The target was the MORN repeat-containing protein of an unclassified Marseillevirus.

Target sequence: MECFLEPRECASYEIVSCSELEQRPKKKHVVVETPKTMTAGSGKGSKYTEKVERVTEGTYSFRKGTKIRHGPFESVVATKTTTFVWGIFSGRLVKKETEHKTELCGTFVNGKLEGEMSQKSWLTGRAGALYLHSTILSSYKRGVLDGPWKLTDTNGDLQNSVVYADGKRIKIFL

Starting minibinder sequence: MTIDELISAVEDMQGFLSRLLAKLLSNEDSPDGEEIVFLLQRVFMIIQRMFQLLKKEREKRRRRR

Here is the predicted structure of the unmutated complex.
Amino acid sequence: MECFLEPRECASYEIVSCSELEQRPKKKHVVVETPKTMTAGSGKGSKYTEKVERVTEGTYSFRKGTKIRHGPFESVVATKTTTFVWGIFSGRLVKKETEHKTELCGTFVNGKLEGEMSQKSWLTGRAGALYLHSTILSSYKRGVLDGPWKLTDTNGDLQNSVVYADGKRIKIFL
Amino acid sequence: MTIDELISAVEDMQGFLSRLLAKLLSNEDSPDGEEIVFLLQRVFMIIQRMFQLLKKEREKRRRRR
């Protein structure tokens, strides 16, 4: 049986088979601890352990019954780093916790990125709360950069703008 | 190497990393693709800081003239 899907959700296939898209969650949790020694400054030689905890969560769209990514996806990678810095006033190691979060949103067509993709980077700010540091908006055709590529800052102000054709930079903006 | 040349090189690195990111995200056989995206994000942020610092230095030199 053949069916017709919306052009954006089904890659214009002449429909050997047409199936509903399936959304599948993905979750991964990794913890890495690394022994370290300070290499410079008045705290040189002090030993500590750096802990990096990474959580990846996402939802991907697939052609039903296959492993072919097709349709929208969203993924979040959150990394929490616990490390130590030398406290100038205390004369000892001071614990420092930071978090970095990356949000990805886009669309696959037959396993390849297609259309606009966003990449948002969040950092630990004042008082330990996350804030949006930057956003990258990029454009793809069949997995290759093609169209606008833009970087904006926390305030949404444009920091860089480039145009690609077939993966090559072709325009410099004012 | 001039400041303008350094700025151009940083822009080329941003494009290269975006292309690498797209390739890693498209690879169904790479179970750690998203983890590598995180590492690339950290590199993107470093490059962005370099870019901003270079633009500030270029502006400072233009004002001294």

Every structure and binding outcome described here was predicted by computation, and none was measured.

## Design 1: position 34

Status of aspartate in place of Glu34, in the binder's second helix: predicted affinity retained from the running best, the starting design. The shorter acid kept the salt bridge to target Lys26 and still rested against target Thr56, suggesting that length mattered little here. The mutation was not kept.

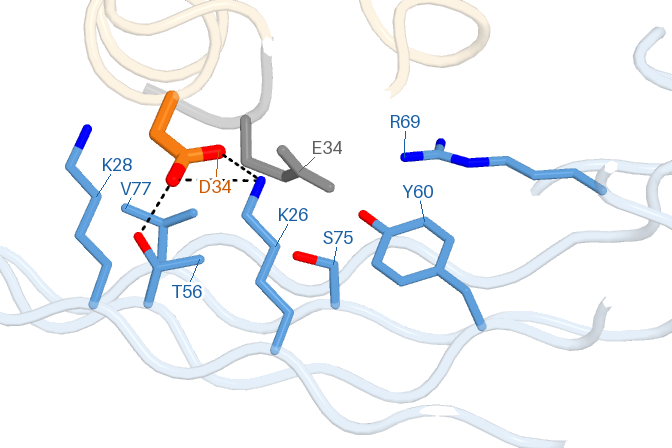
Aspartate (orange) in place of binder Glu34 (gray), with target residues in blue, including Lys26, Lys28 and Thr56. In every panel, a dashed line is a polar contact in that particular model; the text goes by what most predictions agree on, which may be fewer bonds.

## Design 2: position 42

The variant with glutamine in place of Arg42, in the second helix, was predicted to bind the target about as well. Arginine had lain against target His100, whereas glutamine hydrogen-bonded to it. One interaction apparently made up for the other, and the running best stood.

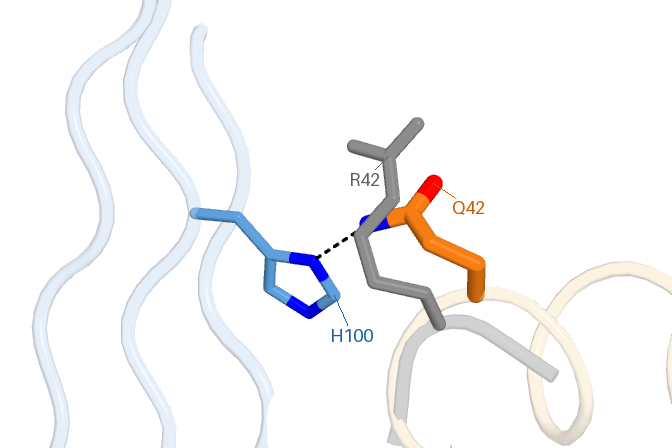
Glutamine in place of binder Arg42, beside target His100.

## Design 3: position 22

When we introduced isoleucine in place of Ala22, in the first helix, what we saw was looser predicted binding. Alanine's methyl group had sat against target Tyr140, and the variant could not be placed reliably on the target. A branched side chain may have been too bulky there, and alanine stayed.

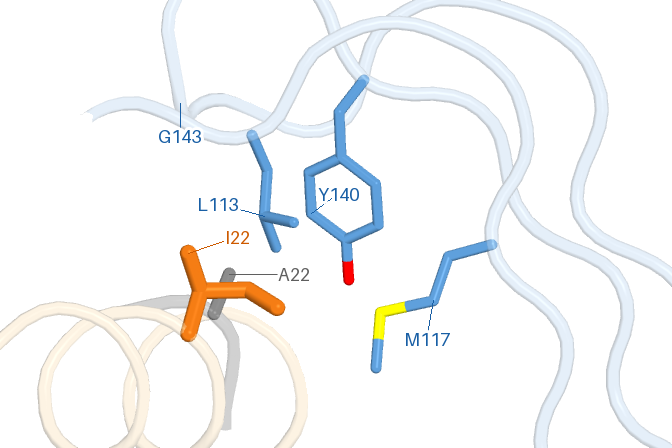
Isoleucine in place of binder Ala22, with target Leu113, Met117, Tyr140 and Gly143.

## Design 4: positions 21, 35 and 41

With asparagine in place of Leu21, leucine in place of Glu35 and glutamate in place of Gln41, predicted binding resembled that of the running best. Position 21, in the first helix, only grazed the target before and after. In the second helix, Leu35 gave up the salt bridge to target Arg54, and Glu41 merely brushed target His100 and Thr102, where glutamine had packed. Those contacts seemed dispensable, but none of the mutations was kept.

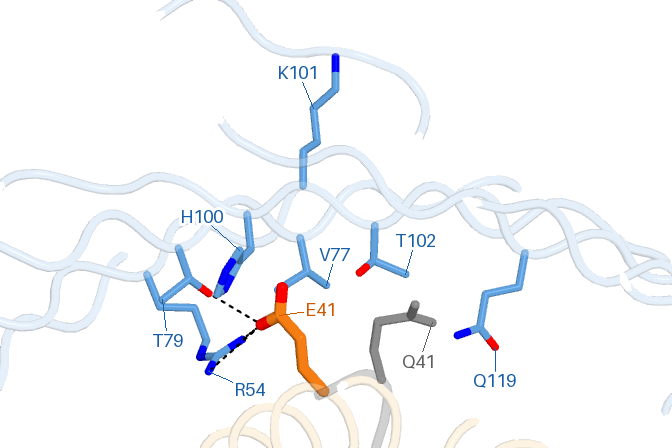
Glutamate in place of binder Gln41, with target residues including His100 and Thr102.

## Design 5: positions 22, 31 and 44

Status of phenylalanine in place of Ala22, with isoleucine in place of both Pro31 and Phe44: predicted affinity diminished versus the running best. Ala22 had packed against target Tyr140 and Phe44 against target Ile136, while Pro31 had skimmed target Lys28. No dependable complex emerged. Crowding at position 22 would agree with design 3, though any of these discarded mutations could have contributed.

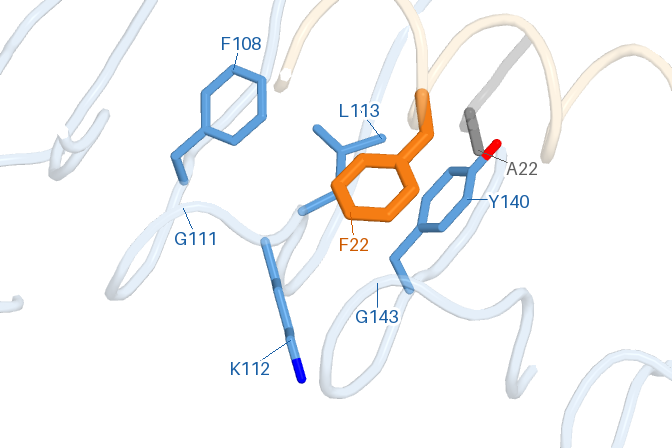
Phenylalanine in place of binder Ala22, with target residues including Leu113 and Tyr140.

## Design 6: positions 38, 41 and 42

The variant with tyrosine in place of Phe38, arginine in place of Gln41 and lysine in place of Arg42, all in the second helix, was predicted to bind the target better.

Glutamine had rested on target His100 and Thr102. The longer Arg41 lay across target Val77, Thr102 and Leu104 and hydrogen-bonded to the backbones and side chains of target Ser75 and Thr102. Tyr38 stayed against target Arg54 but traded target Thr79 for Val77, while Lys42 scarcely reached target His100. Arginine's hydrocarbon stem and polar tip plausibly suited this mixed surface, although its effect was not isolated. This design became the running best.

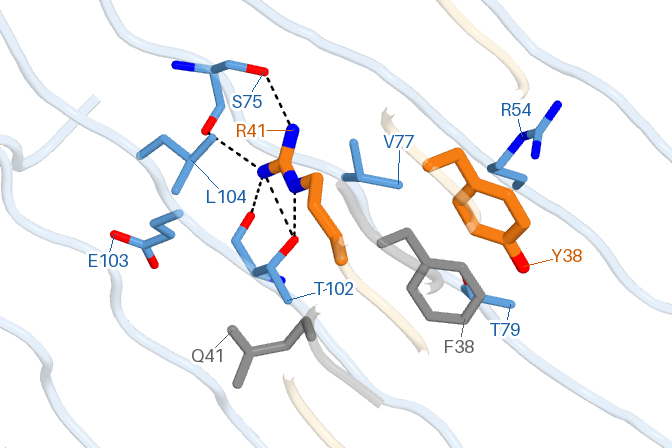
Arginine in place of binder Gln41 and tyrosine in place of Phe38, with target residues including Arg54, Ser75, Val77 and Thr102.

## Design 7: positions 42, 45 and 51

When we introduced glutamine in place of Lys42, lysine in place of Met45 and leucine in place of Phe51, the prediction was far looser binding. Along the second helix, Met45 had covered target Ser121 and Leu123, and Phe51 had met target Leu151, Gln159 and Asn160. The variant had no trustworthy placement and was dropped. Since glutamine at 42 had been tolerated earlier, the charge at 45 or the lost ring at 51 seemed likelier causes.

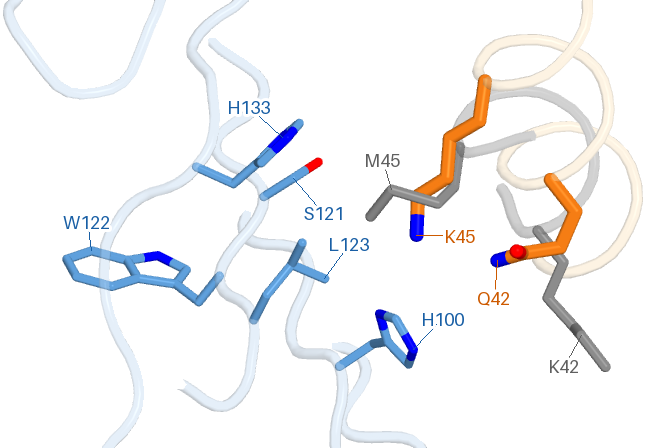
Lysine in place of binder Met45 and glutamine in place of Lys42, with target residues including His100, Ser121 and Leu123.

## Design 8: position 26

Predicted binding by the variant with asparagine in place of Ser26, in the loop between the helices, trailed that of the running best. Serine had lightly touched target Phe108 and Gly111. The new contacts were uncertain, but a larger polar group may have fitted poorly beside the aromatic ring. The mutation was set aside.

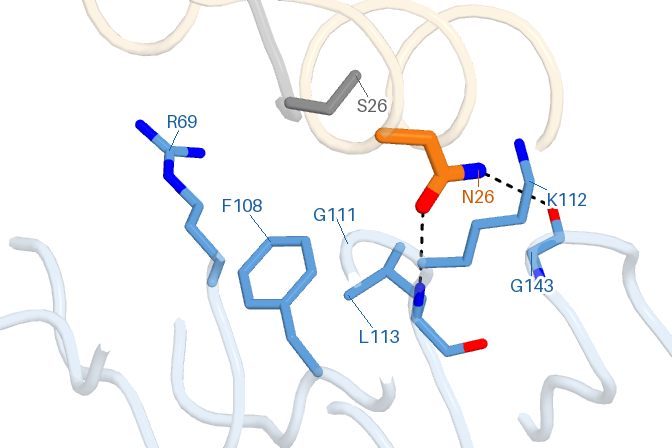
Asparagine in place of binder Ser26, with target residues including Phe108 and Gly111.

## Design 9: position 52

Status of aspartate in place of Gln52, in the second helix: predicted affinity diminished versus the running best. Glutamine had hydrogen-bonded to target His133. The shorter, charged aspartate may have failed to keep that bond, though no reliable structure was available to show it. Glutamine stayed.

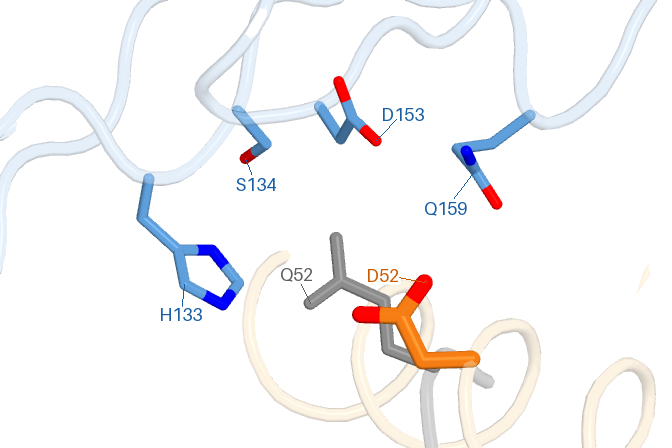
Aspartate in place of binder Gln52, with target His133, Ser134, Asp153 and Gln159.

## Design 10: positions 25, 26 and 38

The variant with tryptophan in place of Leu25, lysine in place of Ser26 and histidine in place of Tyr38 was predicted to bind the target far worse. Leu25, ending the first helix, had nestled against target Phe73 and Leu104, with a backbone hydrogen bond to target Arg69. Ser26 had bordered target Phe108, and Tyr38 had leaned on target Arg54 and Val77. Excess bulk, a misplaced charge or poorer ring packing were all possible causes, since the variant's position was unresolved. Nothing was carried forward.

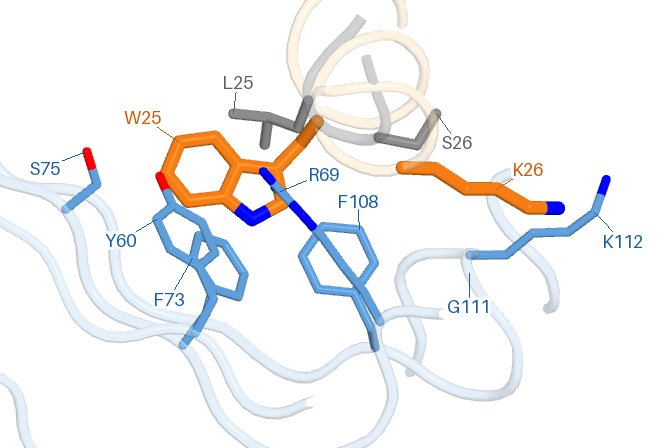
Tryptophan in place of binder Leu25 and lysine in place of Ser26, overlaid on the earlier design's pose, with target residues including Arg69, Phe73 and Phe108.

## Design 11: positions 8, 18 and 41

When we introduced glutamine in place of Ser8, threonine in place of Ser18 and leucine in place of Arg41, what we saw was far tighter predicted binding.

In the first helix, Gln8 just reached target Arg169, where serine had had no steady partner. Thr18 preserved serine's hydrogen bonds to target Tyr140 and Trp149 and its packing against target Leu145, and with its extra methyl group also packed against Trp149. Leu41 shed arginine's hydrogen bonds and its contact with target Leu104 but remained on target Val77 and Thr102. Elsewhere, binder Leu21 met target Met117, binder Glu34 moved its salt bridge from target Lys26 to Arg54, and binder Glu11 and Glu35 lost theirs.

Compact nonpolar packing may have outweighed the lost polar bonds, but no single mutation could be credited. All three entered the new running best.

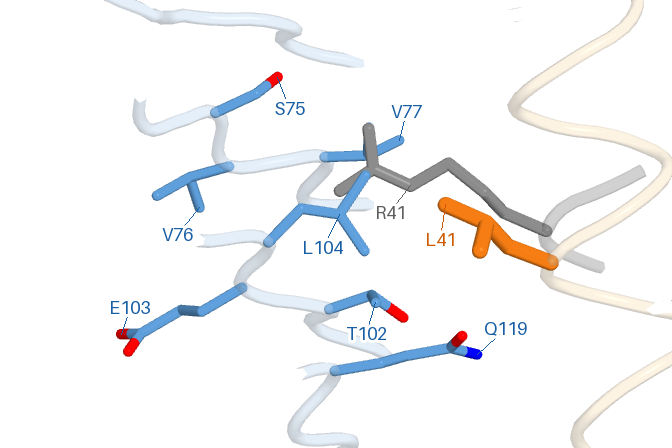
Leucine in place of binder Arg41, with target residues including Val77, Thr102 and Leu104.

## Design 12: position 34

Predicted binding by the variant with asparagine in place of Glu34 fell far behind that of the running best. Glutamate had formed a salt bridge with target Arg54, hydrogen-bonded to target Thr56 and lain against target Lys28. Asparagine kept only packing against Thr56, and a restored bridge from binder Glu35 to Arg54 did not compensate. Because aspartate had been tolerated in the starting design, the negative charge probably mattered most. Glutamate stayed.

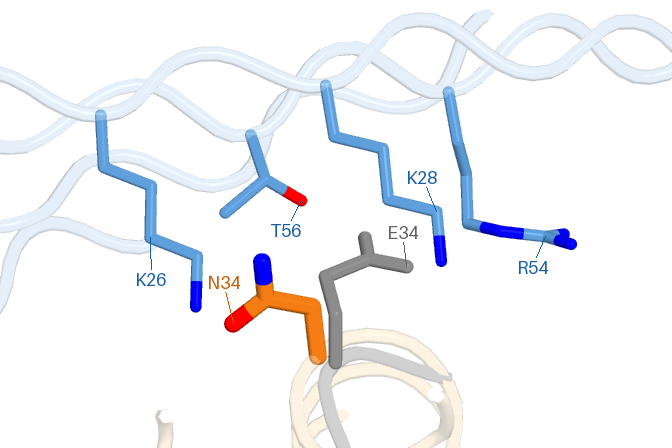
Asparagine in place of binder Glu34, with target Lys26, Lys28, Arg54 and Thr56.

## Design 13: position 44

Status of tyrosine in place of Phe44, midway along the second helix: predicted affinity greatly diminished versus the running best. The ring still met target Ile136 but left target Gln119. Further along, binder Phe51 lost target Leu151 and binder Gln52 lost its bond to target His133, although new polar contacts formed elsewhere. Accommodating the hydroxyl may have displaced the helix, and the mutation was rejected.

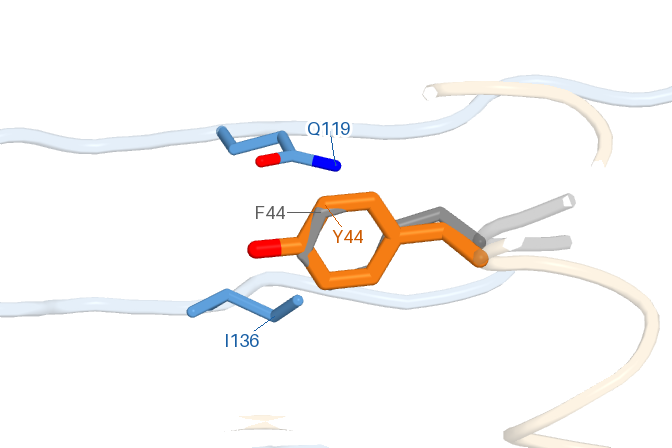
Tyrosine in place of binder Phe44, with target Gln119 and Ile136.

## Design 14: positions 25, 35 and 44

The variant with methionine in place of Leu25, phenylalanine in place of Glu35 and glycine in place of Phe44 was predicted to bind the target far worse. Met25 kept leucine's contacts except that with target Met117, and position 35 still only grazed target Arg54. Glycine, which has no side chain and tends to destabilize helices, lost hold of target Gln119 and Ile136. That seemed the likeliest cause, though it was not tested alone. The running best stood.

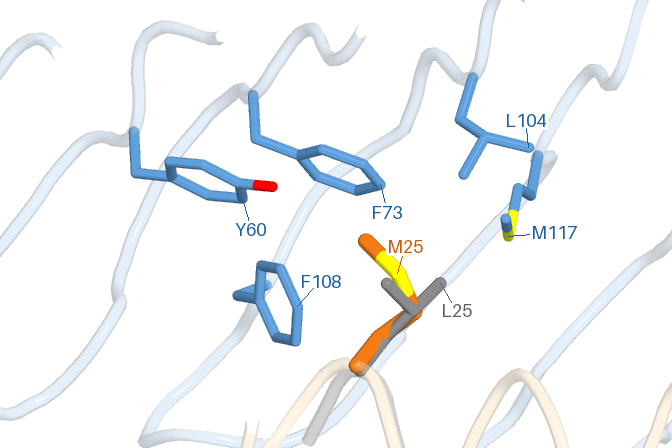
Methionine in place of binder Leu25, with target residues including Phe73, Leu104 and Met117.

## Design 15: positions 15, 31 and 52

When we introduced serine in place of Gly15, isoleucine in place of Pro31 and glutamate in place of Gln52, the computed result was far looser binding. Gly15, in the first helix, had brushed target Leu145 and Tyr164, Pro31 had skimmed target Lys28, and Gln52 had bonded to target His133. An acid at 52 echoed design 9, but without a credible complex the contacts could not settle the cause. All three were dropped.

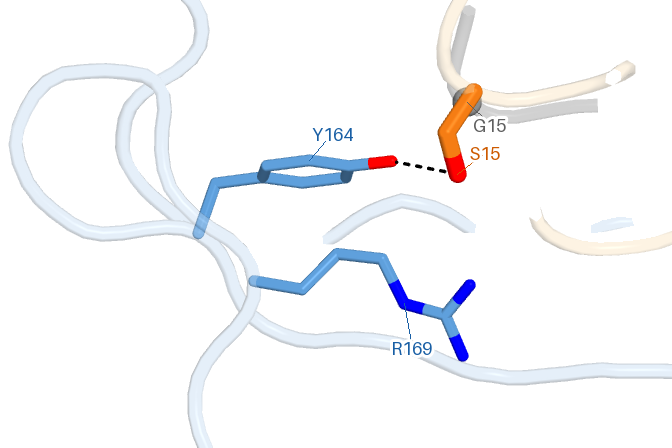
Serine in place of binder Gly15, with target Tyr164 and Arg169.

## Design 16: positions 44, 45 and 51

With histidine in place of Phe44, leucine in place of Met45 and asparagine in place of Phe51, predicted binding trailed that of the running best by a wide margin. The original side chains had covered patches of the target's strands around Ile136, Leu123 and Leu151, respectively. The variant could not be positioned with confidence and was discarded. Exchanging both phenyl rings for polar groups plausibly removed needed hydrophobic cover.

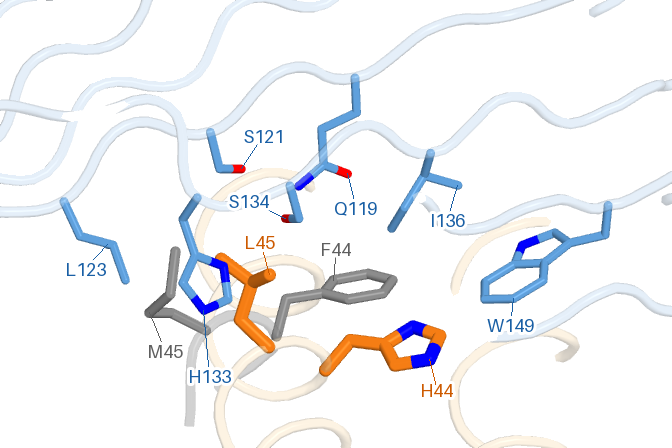
Leucine in place of binder Met45 and histidine in place of Phe44, with target residues including Gln119, Leu123 and Ile136.

## Design 17: position 26

Status of valine in place of Ser26: predicted affinity greatly improved over the running best. Where serine had hardly reached the target, valine packed against target Phe108 and made a backbone hydrogen bond to target Arg69. Nearby, binder Glu28 gained contacts with target Tyr60 and Ser75, while binder Thr18, Leu21 and Leu25 each gave up some contact. Given asparagine's poorer showing, a small nonpolar side chain appeared to help seat the loop. The mutation was kept.

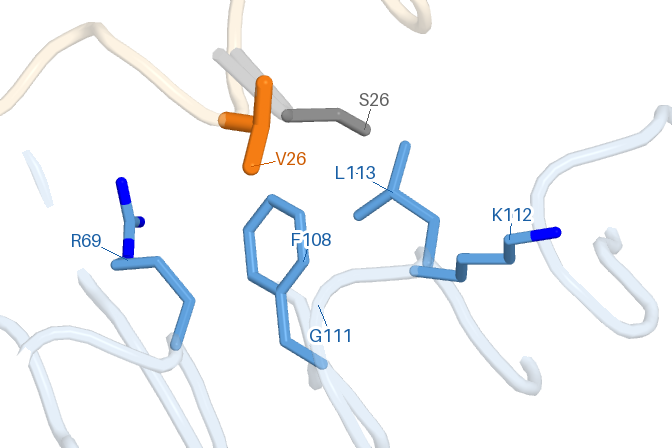
Valine in place of binder Ser26, with target residues including Arg69 and Phe108.

## What the predictions favored

Design 17 was the best overall and was predicted to bind far better than the start. It carried Gln8, Thr18, Val26, Tyr38, Leu41 and Lys42 as its mutations, and its interface was modelled with confidence.

Final sequence: MTIDELIQAVEDMQGFLTRLLAKLLVNEDSPDGEEIVYLLLKVFMIIQRMFQLLKKEREKRRRRR

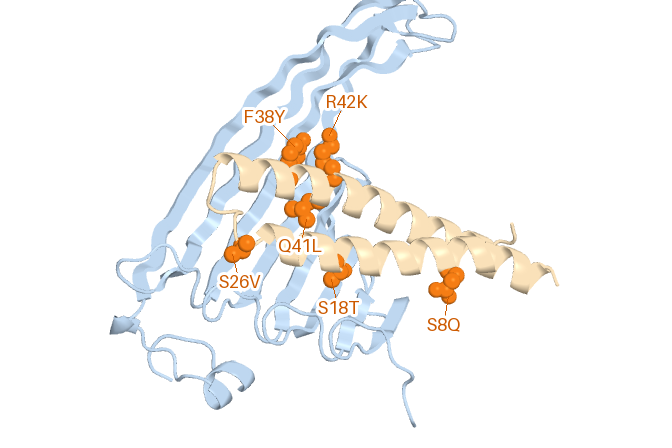
The whole final complex, with the target pale blue, the binder pale orange and side chains that differ from the start as orange spheres.

In the binder's first helix and loop, the predictions favored modest size: alanine at 22 against target Tyr140 and valine at 26 against target Phe108. Threonine at 18, on target Trp149, and leucine at 25, on target Met117, also carried the interface, though neither was tested alone.

In the second helix, they favored an acid at 34 facing target Lys28 and Arg54, phenylalanine at 44 on target Gln119 and Ile136, and glutamine at 52 bonded to target His133. Binder Tyr38, Leu41, Met45 and Phe51 completed a largely hydrophobic face against the target's strands, with support only from combined mutations. Positions 35 and 42 appeared more forgiving.

The predictions argued against bulk at 22, a larger polar group at 26, a neutral amide at 34, an added hydroxyl at 44 and an acid at 52, and more tentatively against making the hydrophobic face smaller or more polar.